The binder covers a surface made mostly of strands on a DUF4426 domain-containing protein, where hydrophobic side chains lie among charged ones, and it also reaches a neighboring loop. It is an antibody Fv, whose residues are marked heavy or light and numbered sequentially along each chain. All structures and binding outcomes here come from computation, not measurement.

Target sequence: MRHLLLFCLLLLSFTALAERKVNLAGLEVHYNVFNASYLQKNIAEAAGIMHSSQQAVVNITVLKGGTPTAVTIKGELRDLLGKKTALAFRENHYQGGVYYLAQFPIFQREILRFFIELQETGGAVQRFDFTQEIFPGV

Starting design, the initial reference: VH: QVQLVQSGAEVKKPGASVKVSCKASGYTSTYIWYNWMRQAPGQGLEWMGWIFVKGGVTKYADKFQGRVTFTLDTSISTAYMELSRLRSDDTAVYYCAREAENSPSLAYWGQGTLVTVSS VL: DVVMTQSPLSLPVTLGQPASISCRSSQSPDGLFADEGFHWYLQKPGQSPQLLIYKVSDRASGVPDRFSGSGSGTDFTLKISRVEAEDVGVYYCMQVLDASRTFGQGTKLEIK

In silico complex, binder last:
């Protein structure tokens, strides 16, 4: 179940419309945001994701030398007016991989700025932000 | 490599409007923030506002609310700033700048456009 | 309104000597990512401003390691360990708060 979810999320990350990445001190950080209804219902449930057109998911995967790497991770999103909402990430383990999901409600088209902090064990804290337009599902 | 090229210098009379263009090369995303600043002769930098490319959403500094308009022409990768009801104290160099993709820092700047307002 | 106060406004320095510029915000940012909104710019004579330091302490591409940034809360500092002739210009701090941006007044660095 979880290895199918990891492969689906990895494929979604690499084949999804808004695949993006950043390099931070030797870490390659892949990030995307998608509507939870893009997941098959059973896959969302296995990941602890509410399957709904009014939920969105932030997916973070960290690679070091091409190898998935565990980090501590915190996040916050802000709307264009500066209203803040904390992102609660869950760490998902899968054979040979690790990835991070946070979900948040989305009831209308929004433009959101995402602030991410991550830290590899024994490493320095790394921070980045990105902006994305998000829609509820149909 | 992102480069921003602005339109040339302009001379205007009080009460007129000016429209400054900012053409980007190396344009690869619609998740881009353009900020506009100005700098009066001998003075510091002043933020005027920003426009987010996707959807054309704007924020204006309070001082300029009601006099400034930001627009885009995405077909030619160009942002515009229009300032109306010009006064002599609007004489300044006007800059566009693009934020970095992963920080709210102004990473790329245009060369500036001198706007002179005189009677 | 946020006010960013730089000190000093004029900074004459002997070549090879250290320099320090401070910037104070009138409003203490709160939240987990307050530092993401603080940056330094250099405007060399006759040029557009250029990004120097972002997120308090990260050097922009091509910026020499003699430049360093530090600070938290309302107080931030830019240091140059050894001033070179190419460092002449006006230094600006900027804070991003509630989607707005505010520049400091600028610090003019000159070689004496």
């Amino acid at each position: 179940m979880r290895h199918l979810l990891l492969f689906c999320l990895l494929l979604l990350s690499f084949t999804a419309l808004a695949e993006r990445k950043v390099n931070l001190a030797g870490l390659e950080v892949h990030y995307n945001v998608f509507n939870a209804s893009y997941l098959q219902k059973n896959i969302a449930e296995a990941a602890g994701i509410m399957h709904s057109s009014q939920q969105a998911v932030v997916n973070i995967t960290v690679l070091k030398g091409g190898t998935p790497t565990a980090v501590t991770i915190k996040g916050e999103l802000r709307d264009l007016l500066g209203k803040k909402t904390a992102l609660a990430f869950r760490e998902n383990h899968y054979q040979g991989g690790v990835y991070y999901l946070a979900q948040f409600p989305i009831f209308q088209r929004e433009i959101l700025r995402f602030f991410i902090e991550l830290q590899e064990t024994g490493g320095a804290v790394q921070r980045f932000d990105f902006t994305q337009e998000i829609f509820p599902g149909v | 490599q992102v480069q921003l090229v602005q339109s040339g210098a302009e001379v205007k009379k009080p009460g007129a409007s000016v429209k400054v263009s900012c053409k980007a090369s190396g344009y690869t995303s619609t998740y881009i923030w353009y900020n506009w600043m100005r700098q009066a002769p001998g003075q510091g930098l002043e933020w005027m506002g920003w426009i987010f490319v996707k959807g054309g959403v704007t924020k204006y500094a309070d001082k300029f609310q009601g006099r400034v308009t930001f627009t885009l022409d995405t077909s030619i990768s160009t942002a515009y700033m229009e300032l109306s009801r010009l006064r002599s104290d609007d004489t300044a160099v006007y800059y566009c700048a693009r934020e970095a993709e992963n920080s709210p820092s102004l990473a790329y700047w245009g060369q500036g456009t001198l706007v002179t307002v005189s009677s | 309104d946020v006010v960013m106060t730089q000190s000093p406004l004029s900074l004459p320095v002997t070549l090879g000597q250290p320099a320090s510029i401070s910037c104070r915000s009138s409003q203490s940012p709160d939240g987990l990512f307050a530092d993401e909104g603080f940056h330094w710019y250099l405007q060399k004579p006759g040029q557009s401003p250029q990004l120097l330091i972002y997120k308090v302490s990260d050097r922009a591409s091509g910026v020499p390691d003699r430049f360093s940034g530090s600070g938290s809360g309302t107080d931030f500092t830019l240091k140059i360990s050894r001033v070179e002739a190419e460092d002449v210009g006006v230094y600006y701090c900027m804070q991003v708060l509630d989607a707005s941006r505010t520049f400091g007044q600028g610090t003019k660095l000159e070689i004496k």

## Candidate 1: heavy E101Q

Heavy E101, in CDR-H3, only grazes target D129 and F130. What happens when its acid becomes an amide?

Prediction: The mutation is computed to be unfavorable, so the reference stays. No reliable pose emerges, and the glutamate's faint contacts do not explain the result.

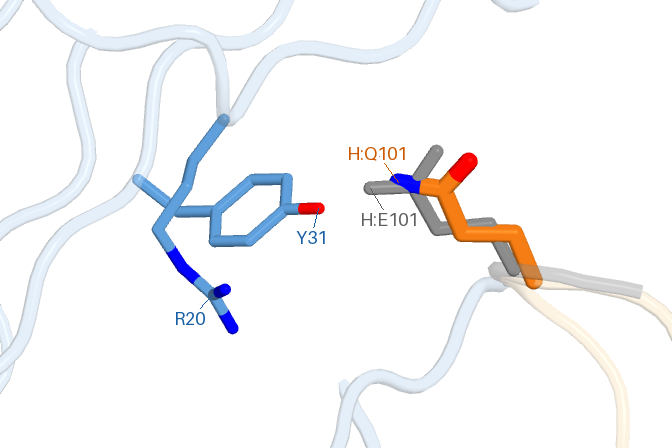
Heavy E101Q near target R20 and Y31, with the old side chain in gray, the new one in orange and target residues in blue. Only one of the repeated predictions is pictured each time, with dashes for its possible hydrogen bonds; the discussion ignores those that don't recur across predictions.

## Candidate 2: heavy F52G

The ring of heavy F52, in CDR-H2, rests against target I111 and T131. What does removing the side chain do?

Prediction: It is predicted to be very harmful, and the candidate cannot be placed with confidence. Glycine probably leaves a gap where the ring covered nonpolar surface.

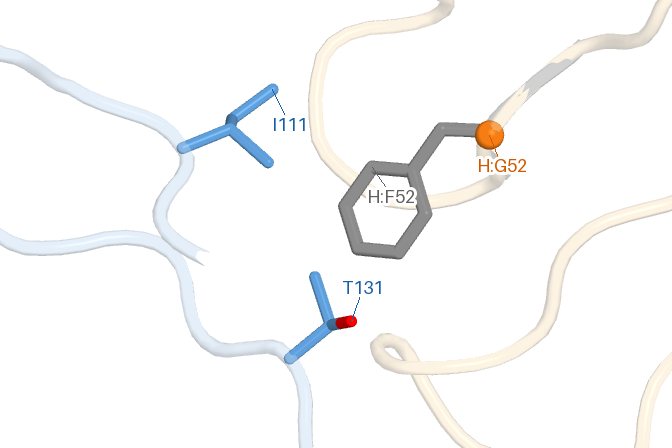
Heavy F52G laid onto the reference pose, with target I111 and T131.

## Candidate 3: heavy K54L/light F33L

Heavy K54, in CDR-H2, forms a salt bridge with target E133. Light F33, in CDR-L1, lies across target K74 to E76 and F115 to E117. How does leucine fare at both positions?

Prediction: The pair is computed to be strongly favorable and becomes the reference. Heavy L54 gives up the salt bridge but touches target I111 as well as E133, while light L33 settles against target R78 and F115. Heavy Y31 gains hydrogen bonds to target Q132 and the E133 backbone, and the light D30 backbone switches its hydrogen bond from target K84 to R78. Better hydrophobic fit may be responsible, but this comparison cannot divide the credit between the mutations.

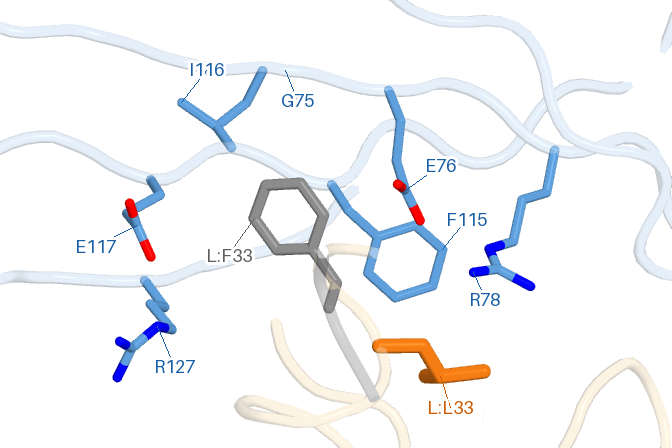
Light F33L among target E76, R78, F115 and E117.

## Candidate 4: heavy N102H

Heavy N102, in CDR-H3, touches target V22 and hydrogen-bonds to target Y31 and the D129 backbone. How does histidine compare?

Prediction: Histidine is predicted to be helpful and is carried forward. It keeps the bond to target Y31 and the backbone pairing with D129, loses the side-chain bond to D129, and lies against V22, Y31 and F128. Its ring probably fills this partly aromatic patch better while still offering a polar nitrogen.

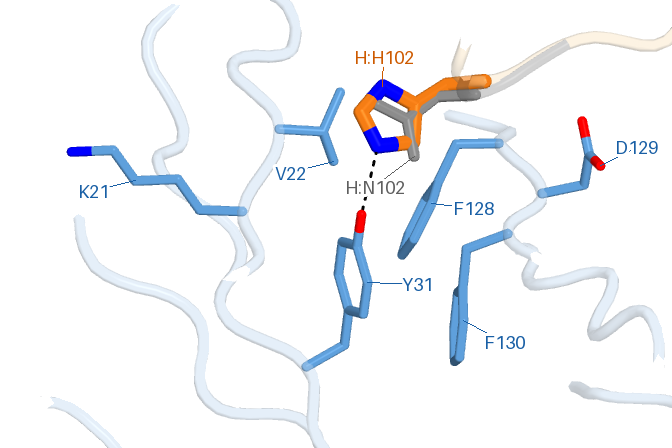
Heavy N102H with target V22, Y31, F128 and D129.

## Candidate 5: light L32Y

In the reference, light L32 spans target K74 to E76 and F115 to E117, and its backbone hydrogen-bonds to E76. What would tyrosine do here?

Prediction: Tyrosine is computed to be unfavorable. It touches target K74 and bonds to the G75 backbone, but loses the leucine's other contacts. The longer, flat side chain seems unable to sit across both strands.

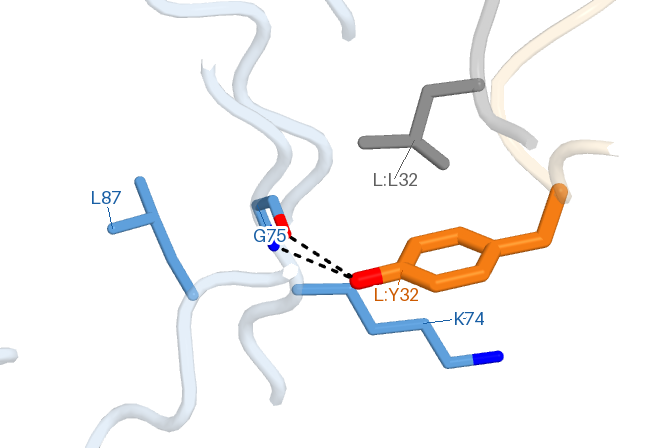
Light L32Y, with the reference laid onto the new pose, near target K74, G75 and L87.

## Candidate 6: light E36M

Light E36, in CDR-L1, leans on target F115 and R127. What follows from exchanging it for methionine?

Prediction: This candidate is computed to be favorable and takes over as the reference. Light M36 keeps both contacts and adds target F128 and D129, although heavy P104 and light K55 lose some packing. A flexible, neutral chain likely suits a surface that combines phenylalanines with an aspartate.

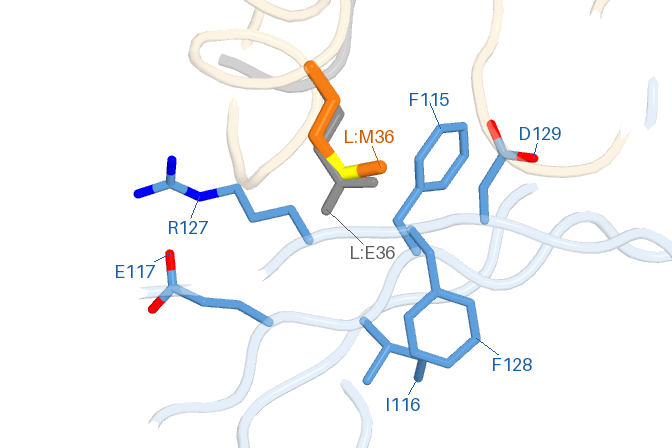
Light E36M beside target F115, R127, F128 and D129.

## Candidate 7: heavy W33F

Heavy W33, in CDR-H1, sits against target L80 and R113. Does the size of its ring matter?

Prediction: Phenylalanine is predicted to be harmless but brings no gain, so tryptophan stays. Both contacts persist, suggesting that the smaller ring supplies enough surface.

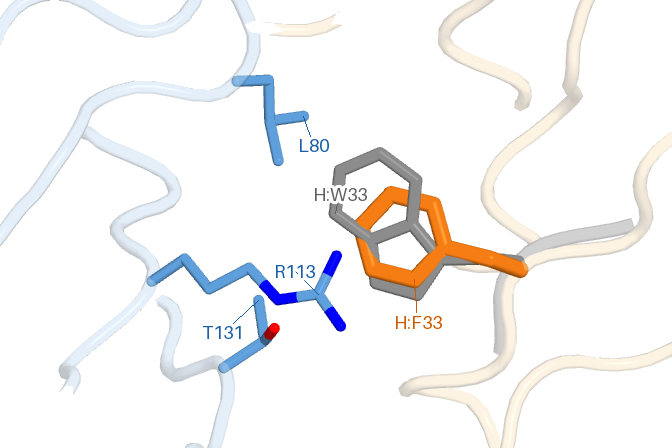
Heavy W33F with target L80, R113 and T131.

## Candidate 8: light D35Y

Light D35, in CDR-L1, forms a salt bridge with target R127 but also lies near the acidic E117. What is the effect of tyrosine?

Prediction: The change is computed to be neutral and is not kept. Tyrosine still touches target R127, and heavy H102 rearranges its contacts. Losing the salt bridge may be offset by relief from charge repulsion.

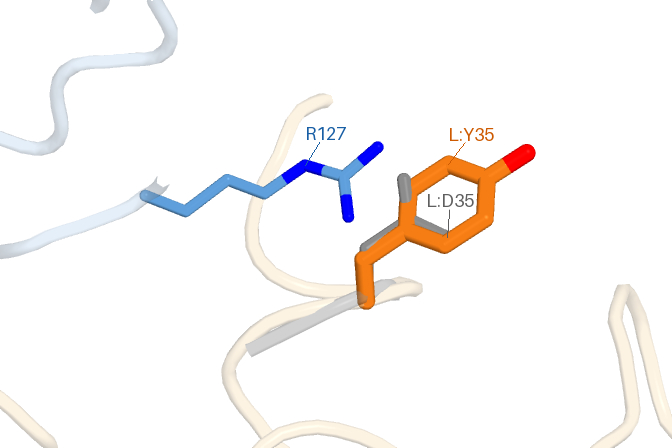
Light D35Y next to target R127.

## Candidate 9: light L32I

Light L32 bridges the strands that carry target E76 and F115. What if its branch point moves closer to the backbone?

Prediction: Isoleucine is predicted to be harmless, and the reference keeps leucine. The same contacts form, and the light L33 backbone adds a hydrogen bond to target E76. Unlike tyrosine, either aliphatic shape appears to fit.

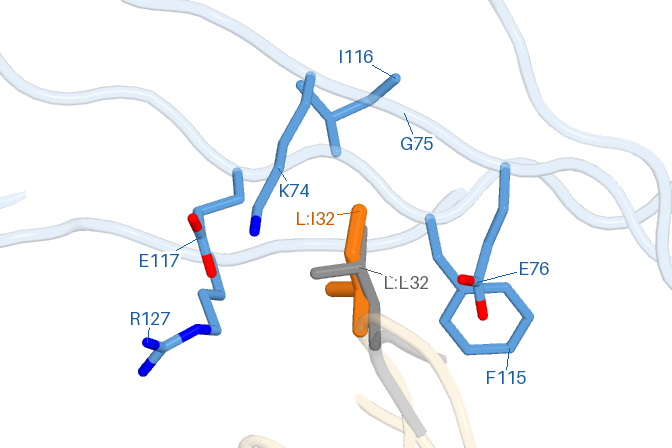
Light L32I with target K74 to E76 and F115 to E117.

## Candidate 10: light L33F

Light L33 contacts target R78 and F115. What happens when the starting phenylalanine returns?

Prediction: The reversal is predicted to be harmful. The ring moves onto target G75, E76, F115 to E117 and R127, while light L32 loses its G75 contact and its bond to E76. The two binder neighbors probably compete for one patch. This supports a contribution from light F33L in candidate 3, though the share of heavy K54L remains unknown.

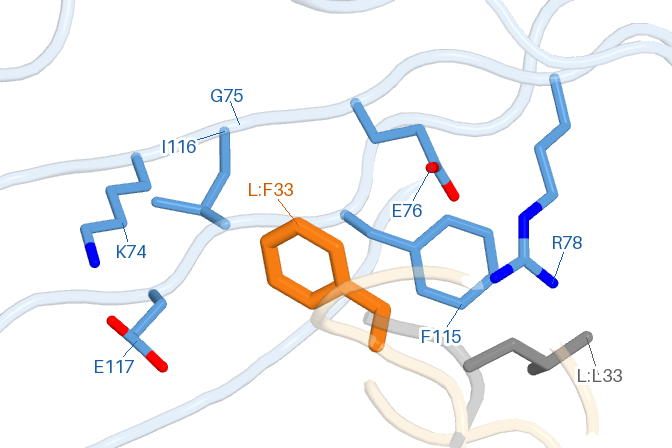
Light L33F near target G75, E76, R78 and F115.

## Candidate 11: heavy P104V

Heavy P104, in CDR-H3, makes only glancing contact with target R113 and D129. How does valine perform?

Prediction: Valine is computed to be neutral, so proline remains. It meets target R113 and F115, and its backbone bonds to D129. Light L32 and light D35 each lose some packing, which may cancel those gains.

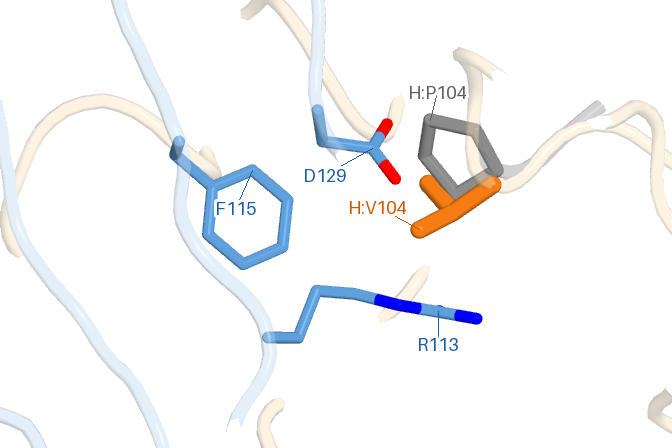
Heavy P104V with target R113, F115 and D129.

## Candidate 12: light G31W

Light G31, in CDR-L1, lies just within reach of target E76, R78 and K84. What comes of placing tryptophan there?

Prediction: The result is computed to be strongly unfavorable. Tryptophan finds no lasting contact, and the backbone hydrogen bonds from light D30 to target R78 and from light L32 to target E76 disappear. Glycine's small size or backbone freedom probably lets this loop lie close to the strands.

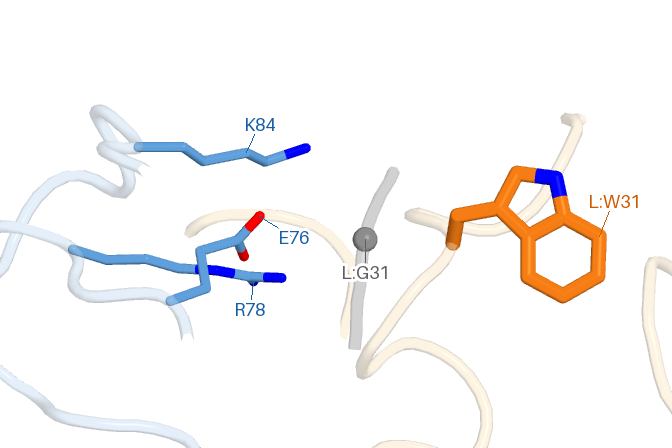
Light G31W near target E76, R78 and K84.

## Candidate 13: heavy E101N

Heavy E101 now brushes target Y31 and D129. How does the shorter, neutral asparagine compare?

Prediction: It is predicted to be harmless, and the reference is unchanged. Asparagine only skims target D129. Because it removes the same charge as glutamine, charge loss alone is a poor explanation for candidate 1, although the reference has changed since then.

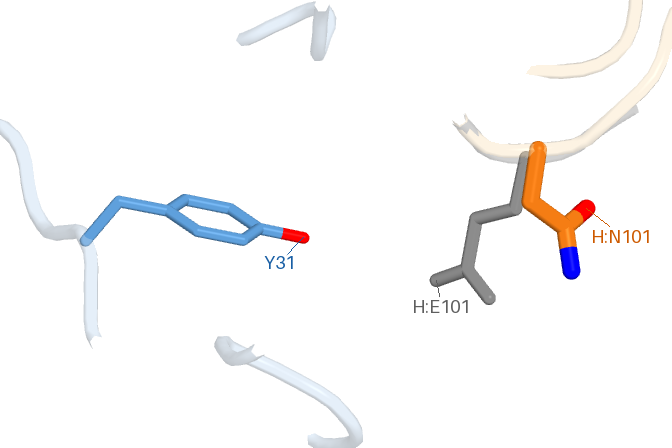
Heavy E101N beside target Y31.

## Candidate 14: heavy P104R

Heavy P104 sits at the fringe of target R113 and D129, which carry opposite charges. What does arginine do there?

Prediction: Arginine is predicted to be harmful. It touches both residues but brings its positive charge close to target R113, and light D35 loses its salt bridge to target R127. Since valine is tolerated, charge or bulk is a likelier cause than the loss of proline.

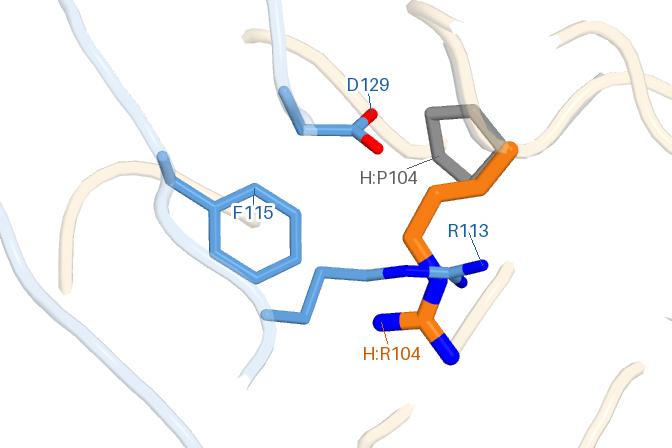
Heavy P104R with target R113, F115 and D129.

## Candidate 15: light D98E

Light D98, in CDR-L3, forms a salt bridge with target R78. Does a longer acid change anything?

Prediction: Glutamate is computed to be neutral and is not adopted. It touches target G82 and drops the salt bridge, which suggests that this ion pair contributes little.

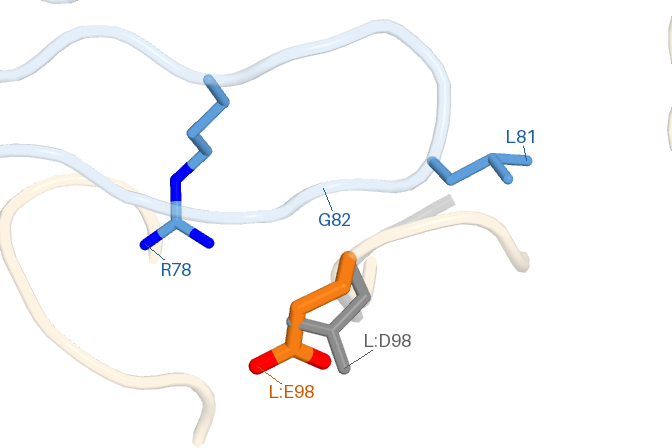
Light D98E near target R78, L81 and G82.

## What this target wants

The best design overall is candidate 6, which carries heavy K54L/N102H and light F33L/E36M. It is computed to be far more favorable than the start, with a confidently modelled interface.

Final design: VH: QVQLVQSGAEVKKPGASVKVSCKASGYTSTYIWYNWMRQAPGQGLEWMGWIFVLGGVTKYADKFQGRVTFTLDTSISTAYMELSRLRSDDTAVYYCAREAEHSPSLAYWGQGTLVTVSS VL: DVVMTQSPLSLPVTLGQPASISCRSSQSPDGLLADMGFHWYLQKPGQSPQLLIYKVSDRASGVPDRFSGSGSGTDFTLKISRVEAEDVGVYYCMQVLDASRTFGQGTKLEIK

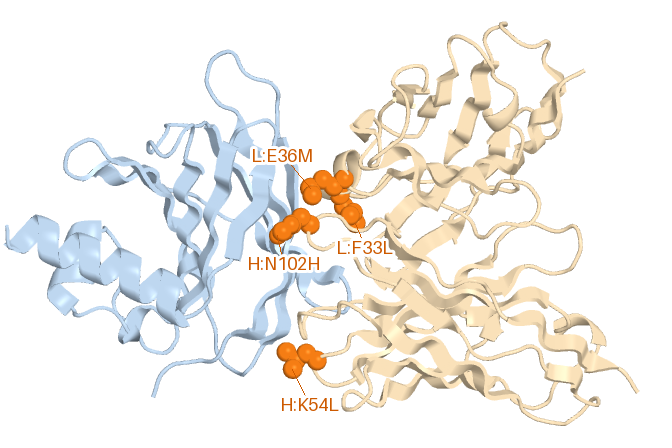
The whole final complex, with the target in pale blue, the binder in pale orange and side chains that differ from the start as orange spheres.

In the light chain, the predictions favor medium-sized nonpolar side chains around target F115: leucine or isoleucine at 32, leucine at 33 and methionine at 36. Glycine at light 31 appears to support the loop's backbone hydrogen bonds to target E76 and R78.

In the heavy chain, they favor phenylalanine at 52 against target I111 and T131, and histidine at 102 against target V22, Y31 and F128. Either tryptophan or phenylalanine serves at heavy 33. Heavy L54 also covers target I111, though it is never tested alone. The modelled polar contacts include heavy Y31 with target Q132 and E133, and heavy E99 with target R113, neither probed by a mutation.

The predictions argue against removing the ring at heavy 52, placing aromatic rings at light 31 to 33, and using arginine at heavy 104 or, for unclear reasons, glutamine at heavy 101. The salt bridges at light 35 and 98 can each be traded away at little predicted cost, so close fit against the strands seems to matter more than keeping every ion pair.